# Editing an antibody against a PadR-family domain

The starting design is an antibody Fv set against the helices and strands of a PadR N-terminal domain-containing transcription regulator from the Parcubacteria group. All structures and binding effects here are model predictions, not experimental findings.

Target: MNNDHTPLTPAVFHILLALSSEERHGYDIMKQVAKDSNNSVTMGPGTLYGSIKRMIDSGLITEVGTKLGENNKERIYYRLTAKGRKQLGAEINRYSAVVKMVKKSAPQFS

Starting design: VH: EVQLVESGGGLVKPGGSLRLSCAASGFTFGLYIDHWVRQAPGKGLEWVSSIYPFSGNAYYADSVKGRFTISRDNSGNSLFLQMNSLRVEDTAVYYCARQYVYIDDDDDSEYFENWGQGTLVTVSS VL: QSVLTQTPSASGTPGQRVTISCSGSRSNIGESAVYWFQQFPGAAPQLLIYRDDERASGVPARFSGSKSDTSASLAISGLRSEDEAHYYCAAKESSTNALVFGGGTKVTVL

Numbering runs sequentially along each chain. Heavy-chain CDR-H2 spans the target's Y49 helix and E63 strand, CDR-H3 follows target K73 to I76, and the light-chain loops gather around target N72 to E74. Each step edits the baseline, the best design so far.

## Heavy-chain Y to E at position 52, F to L at 54, S to H at 55

Y52 rests on target G65, T66 and I76, F54 lies against the Y49 helix, and S55 hydrogen-bonds to target E63. How would you characterise the effect on binding?

Unfavourable: predicted binding suffers badly. The model finds no reliable placement, so contacts cannot identify a culprit.

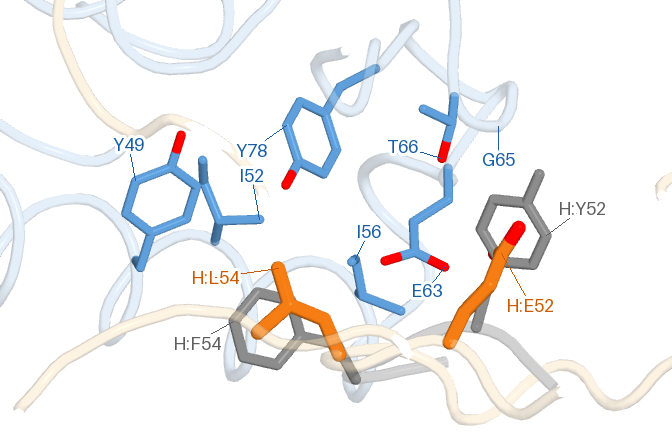
Heavy-chain F to L at 54 and Y to E at 52 (old gray, new orange), with target Y49, I52, E63 and T66 (blue). Here and below, any dashes link polar atoms that lie close in one sampled model; the text counts only contacts that most of the models share.

## Heavy-chain F to H at position 54; light-chain A to R at 33, Y to W at 35

F54 covers target Y49, I52, K53 and I56, while A33 and Y35 hydrogen-bond to target E74. Do these edits do anything to binding?

Yes, they are predicted to weaken it greatly. The complex is too uncertain to read, though larger light-chain residues might crowd E74.

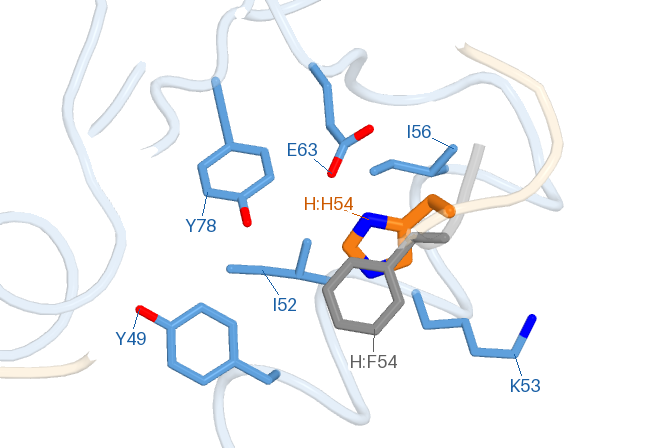
Heavy-chain F to H at 54, with target Y49, I52, K53 and I56.

## Heavy-chain I to Y at position 103; light-chain R to S at 51, D to S at 52

I103 contacts target Y49 and R75, R51 lies against target N72 and K73, and D52 hydrogen-bonds to N72. Does binding drop?

No, it holds steady in the model. Y103 packs against target P45 and Y49, perhaps compensating for the serines, which hardly reach the target.

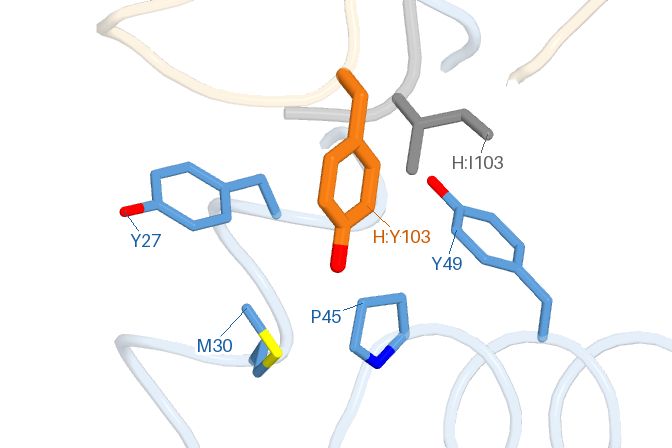
Heavy-chain I to Y at 103, with target P45 and Y49.

## Heavy-chain L to V at position 31; light-chain R to D at 51, N to T at 97

L31 leans on target Y49, R51 puts positive charge beside target K73, and N97 grazes target V64 to T66. What's the likely effect?

Likely a loss in binding. D51 forms a salt bridge with K73 and T97 stays marginal, but V31 loses Y49 and heavy-chain F54 loses much of its helix contact. Lost packing may outweigh the improved charge pairing.

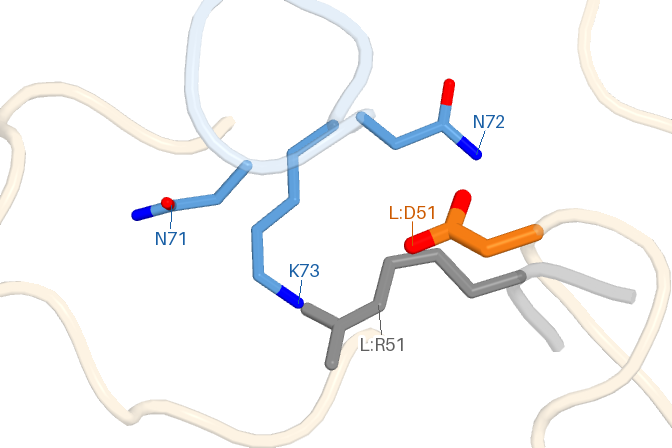
Light-chain R to D at 51, with target N72 and K73.

## Heavy-chain L to F at position 31, P to L at 53, D to G at 104

L31 touches target Y49, P53 touches target I76, and D104 meets target Y27 and R75. How would you characterise this variant?

Unfavourable: computed binding falls sharply, with no dependable pose. Removing proline and adding glycine could loosen the loops, but that is conjecture.

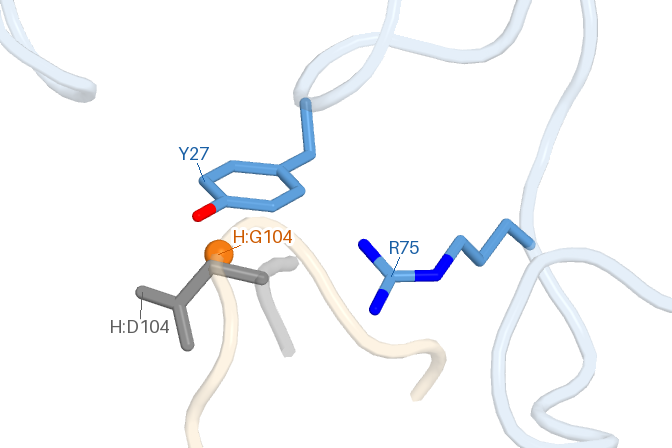
Heavy-chain D to G at 104, with target Y27 and R75.

## Light-chain D to H at position 52

D52 hydrogen-bonds to target N72. Does the edit do anything to binding?

Not really, it is predicted to be neutral. H52 keeps that bond and adds packing, suggesting that either polar side chain serves.

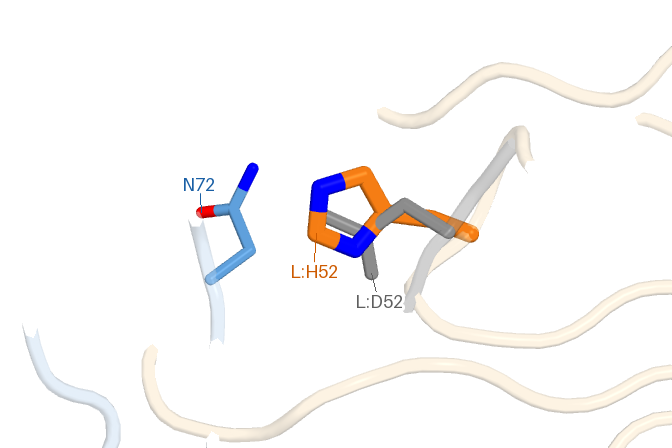
Light-chain D to H at 52, with target N72.

## Heavy-chain Y to T at position 59, D to Y at 104, D to S at 105

Y59 brushes target V64. Both aspartates touch target Y27, and D105 forms a salt bridge with target R75 while sitting near the like-charged E70. Does binding drop?

No, modelled binding holds. T59 makes no lasting contact, Y104 reaches target P45, and S105 hydrogen-bonds to Y27. Backbone bonds to target R75 and K73 survive and may matter more than charge. The starting design remains the baseline.

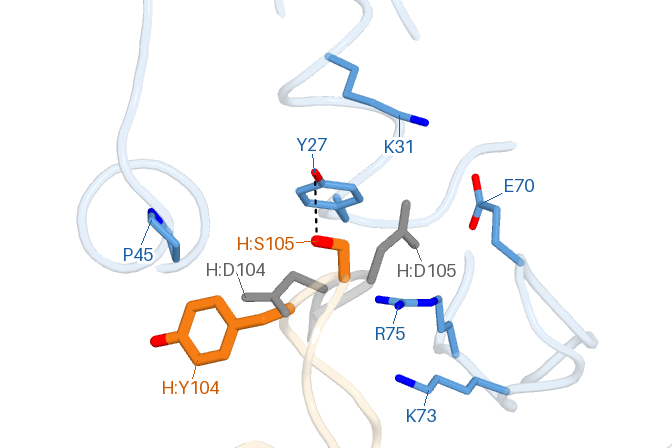
Heavy-chain D to S at 105 and D to Y at 104, with target Y27, P45 and R75.

## Heavy-chain F to L at position 54

F54 covers target Y49, I52, K53 and I56. What's the likely effect?

Likely a gain in binding, and the edit joins the baseline. L54 keeps Y49, I52 and K53, while heavy-chain S55 takes over I56 and N57 hydrogen-bonds to the target's E63 side chain. A smaller hydrophobe may let the loop settle better. The first step's loss therefore probably involved its other edits.

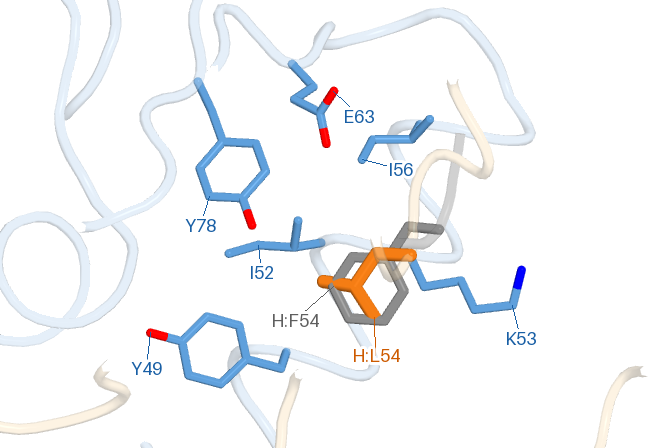
Heavy-chain F to L at 54, with target Y49, I52, K53 and I56.

## Heavy-chain D to E at position 105

D105 touches target Y27, bonds to K73 through its backbone and pairs with R75. How would you characterise the effect?

Neutral: predicted binding is essentially unaltered. E105 trades the K73 and R75 links for a hydrogen bond to Y27, again suggesting that the salt bridge is dispensable.

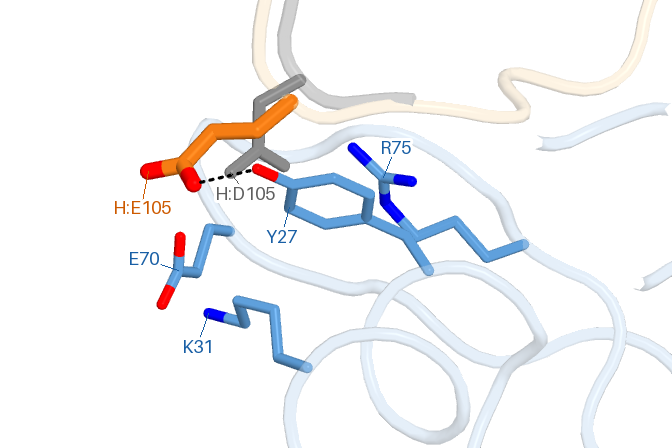
Heavy-chain D to E at 105, with target Y27, E70 and R75.

## Heavy-chain G to N at position 56, E to F at 113; light-chain S to N at 32

G56 and E113 have no lasting target contact, and S32 skims target L68 and E74. Do these edits do anything to binding?

Yes, they strengthen it in the model, and all enter the baseline. N56 and F113 stay clear of the target, and N32 only grazes L68. Light-chain Y35 gains packing on E74, but nearby hydrogen bonds disappear, so contacts do not explain the gain.

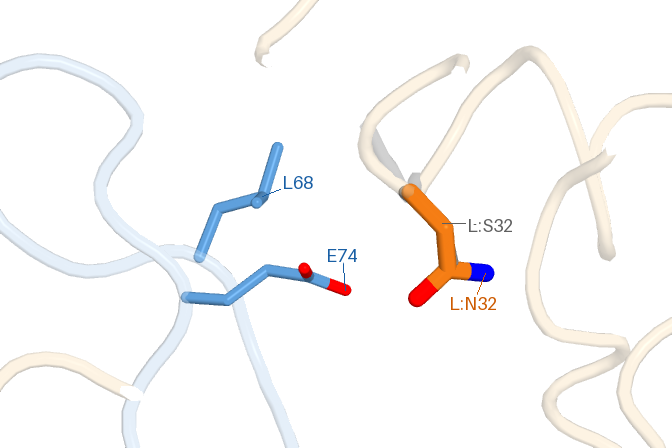
Light-chain S to N at 32, with target L68 and E74.

## Heavy-chain N to E at position 57, I to V at 103; light-chain R to K at 51

N57 hydrogen-bonds to target E63, I103 rests on target Y49, and R51 lies along target N72 and K73. Does binding drop?

Yes, it is predicted to drop. V103 and K51 gain hydrogen bonds to target Y49 and N71 respectively, but E57 scarcely reaches E63. Repulsion between the glutamates is a plausible cause, though not isolated.

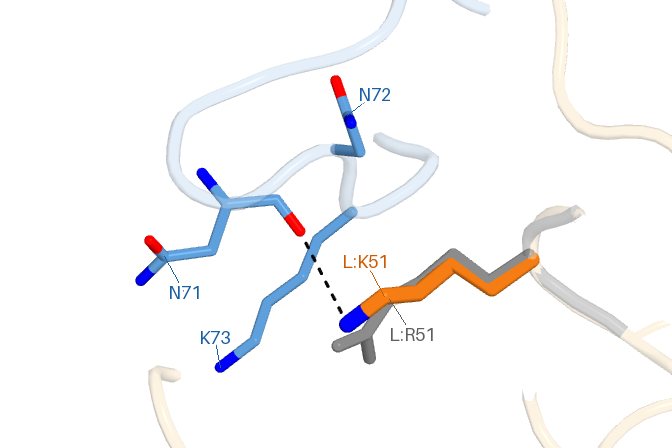
Light-chain R to K at 51, with target N71, N72 and K73.

## Heavy-chain Y to F at position 52

Y52 lies across target E63, G65 and T66. What's the likely effect?

Likely no real change. F52 keeps these contacts and adds target I76, so the hydroxyl seems unnecessary.

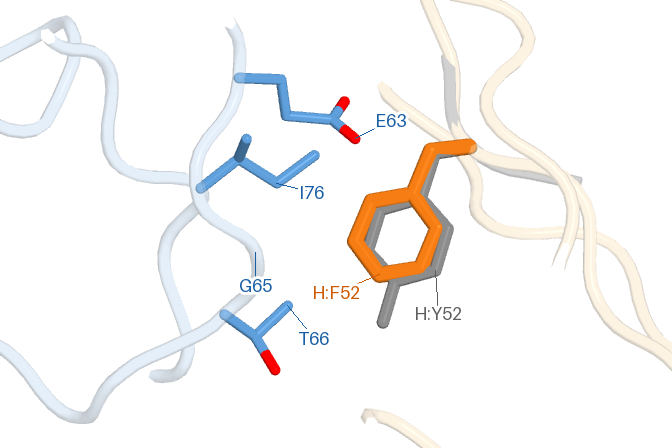
Heavy-chain Y to F at 52, with target E63, G65, T66 and I76.

## Heavy-chain F to H at position 29, L to G at 31, V to F at 101

F29 covers target P45, G46 and Y49, L31 also meets Y49, and V101 sits on target I76. How would you characterise the effect?

Unfavourable: predicted binding suffers heavily. F101 retains I76, but H29 and G31 both lose contact. Stripping hydrophobic cover from Y49 probably contributes.

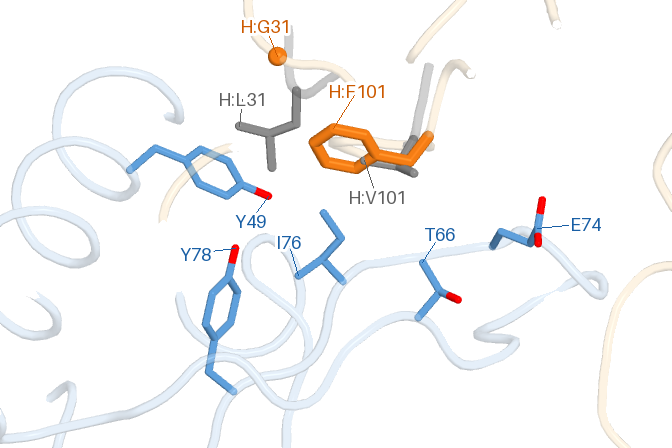
Heavy-chain V to F at 101 and L to G at 31, with target Y49 and I76.

## Heavy-chain I to T at position 103

I103 packs against target Y49. Does the edit do anything to binding?

Not really, it is neutral in the model. T103 keeps the packing and adds a backbone hydrogen bond to Y49, perhaps offset by heavy-chain F29 leaving target P45 and G46.

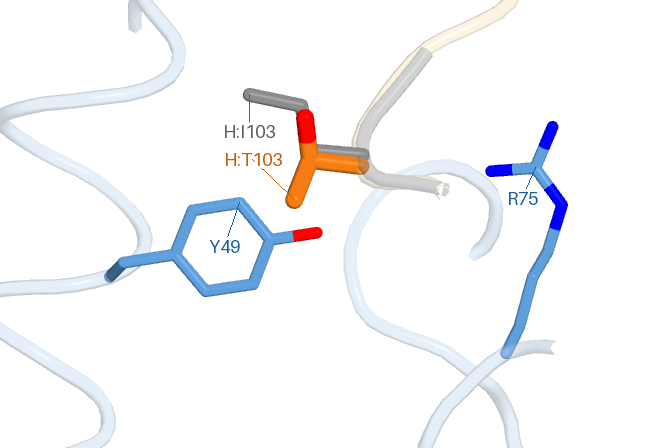
Heavy-chain I to T at 103, with target Y49 and R75.

## Heavy-chain Y to L at position 52, I to T at 103, D to P at 105

Y52 covers target E63, G65 and T66, I103 meets target Y49, and D105 contacts target Y27, K73 and R75. Does binding drop?

No, it is expected to hold steady. L52 keeps E63 and G65, T103 bonds to Y49, and P105 retains Y27 and the K73 backbone bond. These positions appear tolerant.

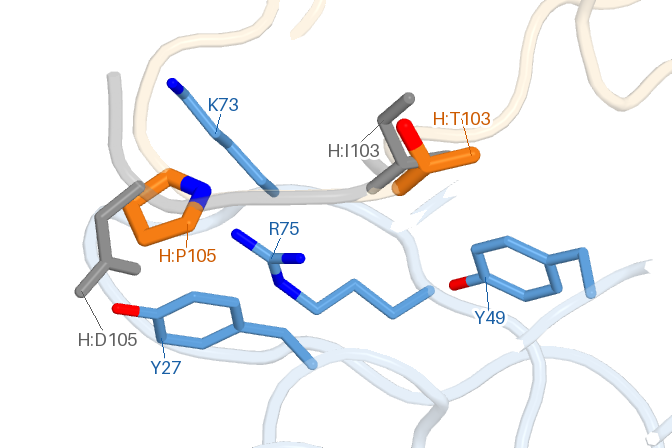
Heavy-chain D to P at 105 and I to T at 103, with target Y27, Y49 and K73.

## Heavy-chain I to G at position 103; light-chain A to N at 33, Y to F at 35

I103 rests on target Y49, while A33 and Y35 touch target E74, Y35 with a hydrogen bond. What's the likely effect?

Likely a gain in binding, and all the edits are kept. G103 bonds to Y49 through its backbone, and F35 nearly leaves E74. N33 packs against target L68 and hydrogen-bonds to the N72 backbone. That new foothold may help, but no edit is tested alone.

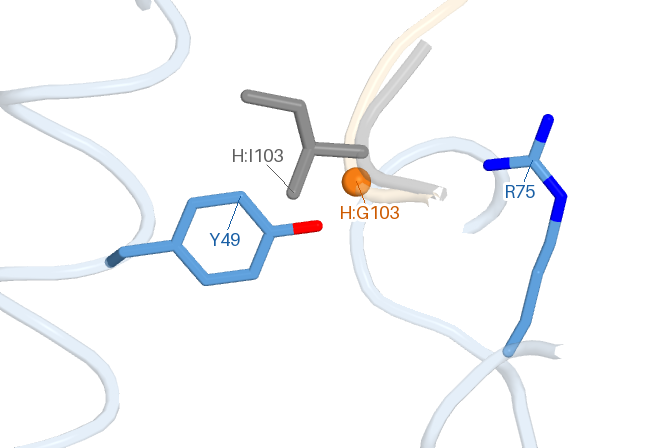
Heavy-chain I to G at 103, with target Y49 and R75.

## What this target wants from a binder

The best design overall has a confidently modelled interface and far better predicted binding than the start. It carries heavy-chain L54, N56, G103 and F113, and light-chain N32, N33 and F35.

Final design: VH: EVQLVESGGGLVKPGGSLRLSCAASGFTFGLYIDHWVRQAPGKGLEWVSSIYPLSNNAYYADSVKGRFTISRDNSGNSLFLQMNSLRVEDTAVYYCARQYVYGDDDDDSEYFFNWGQGTLVTVSS VL: QSVLTQTPSASGTPGQRVTISCSGSRSNIGENNVFWFQQFPGAAPQLLIYRDDERASGVPARFSGSKSDTSASLAISGLRSEDEAHYYCAAKESSTNALVFGGGTKVTVL

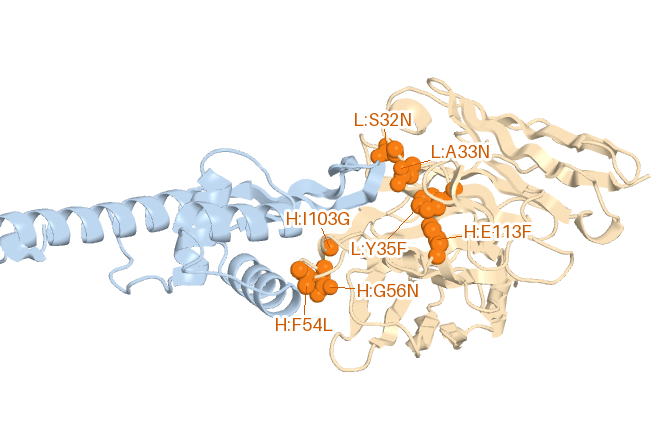
The final complex, target pale blue and binder pale orange, with changed side chains as orange spheres.

The predictions favor hydrophobic cover around the target's Y49 helix from heavy-chain F29, L31 and L54. Leucine at 54 is the only gain traced to a single edit. Along the target's strands, they favor a ring or leucine at heavy-chain 52 and uncharged polar residues at 55 and 57 facing E63.

Heavy-chain Q99, V101, Y102 and D104 hold target E74 to I76, partly through backbone bonds, though Q99 and Y102 are never varied. Heavy-chain 103 and 105 accept diverse side chains. Light-chain N33, R51 and K92 supply hydrogen bonds to the target's backbone at N72, N71 and T66.

The predictions argue against an acid facing E63, replacing heavy-chain L31, or bulky residues at light-chain 33 and 35, although each warning rests on combined edits. A new salt bridge is no guarantee of better predicted binding.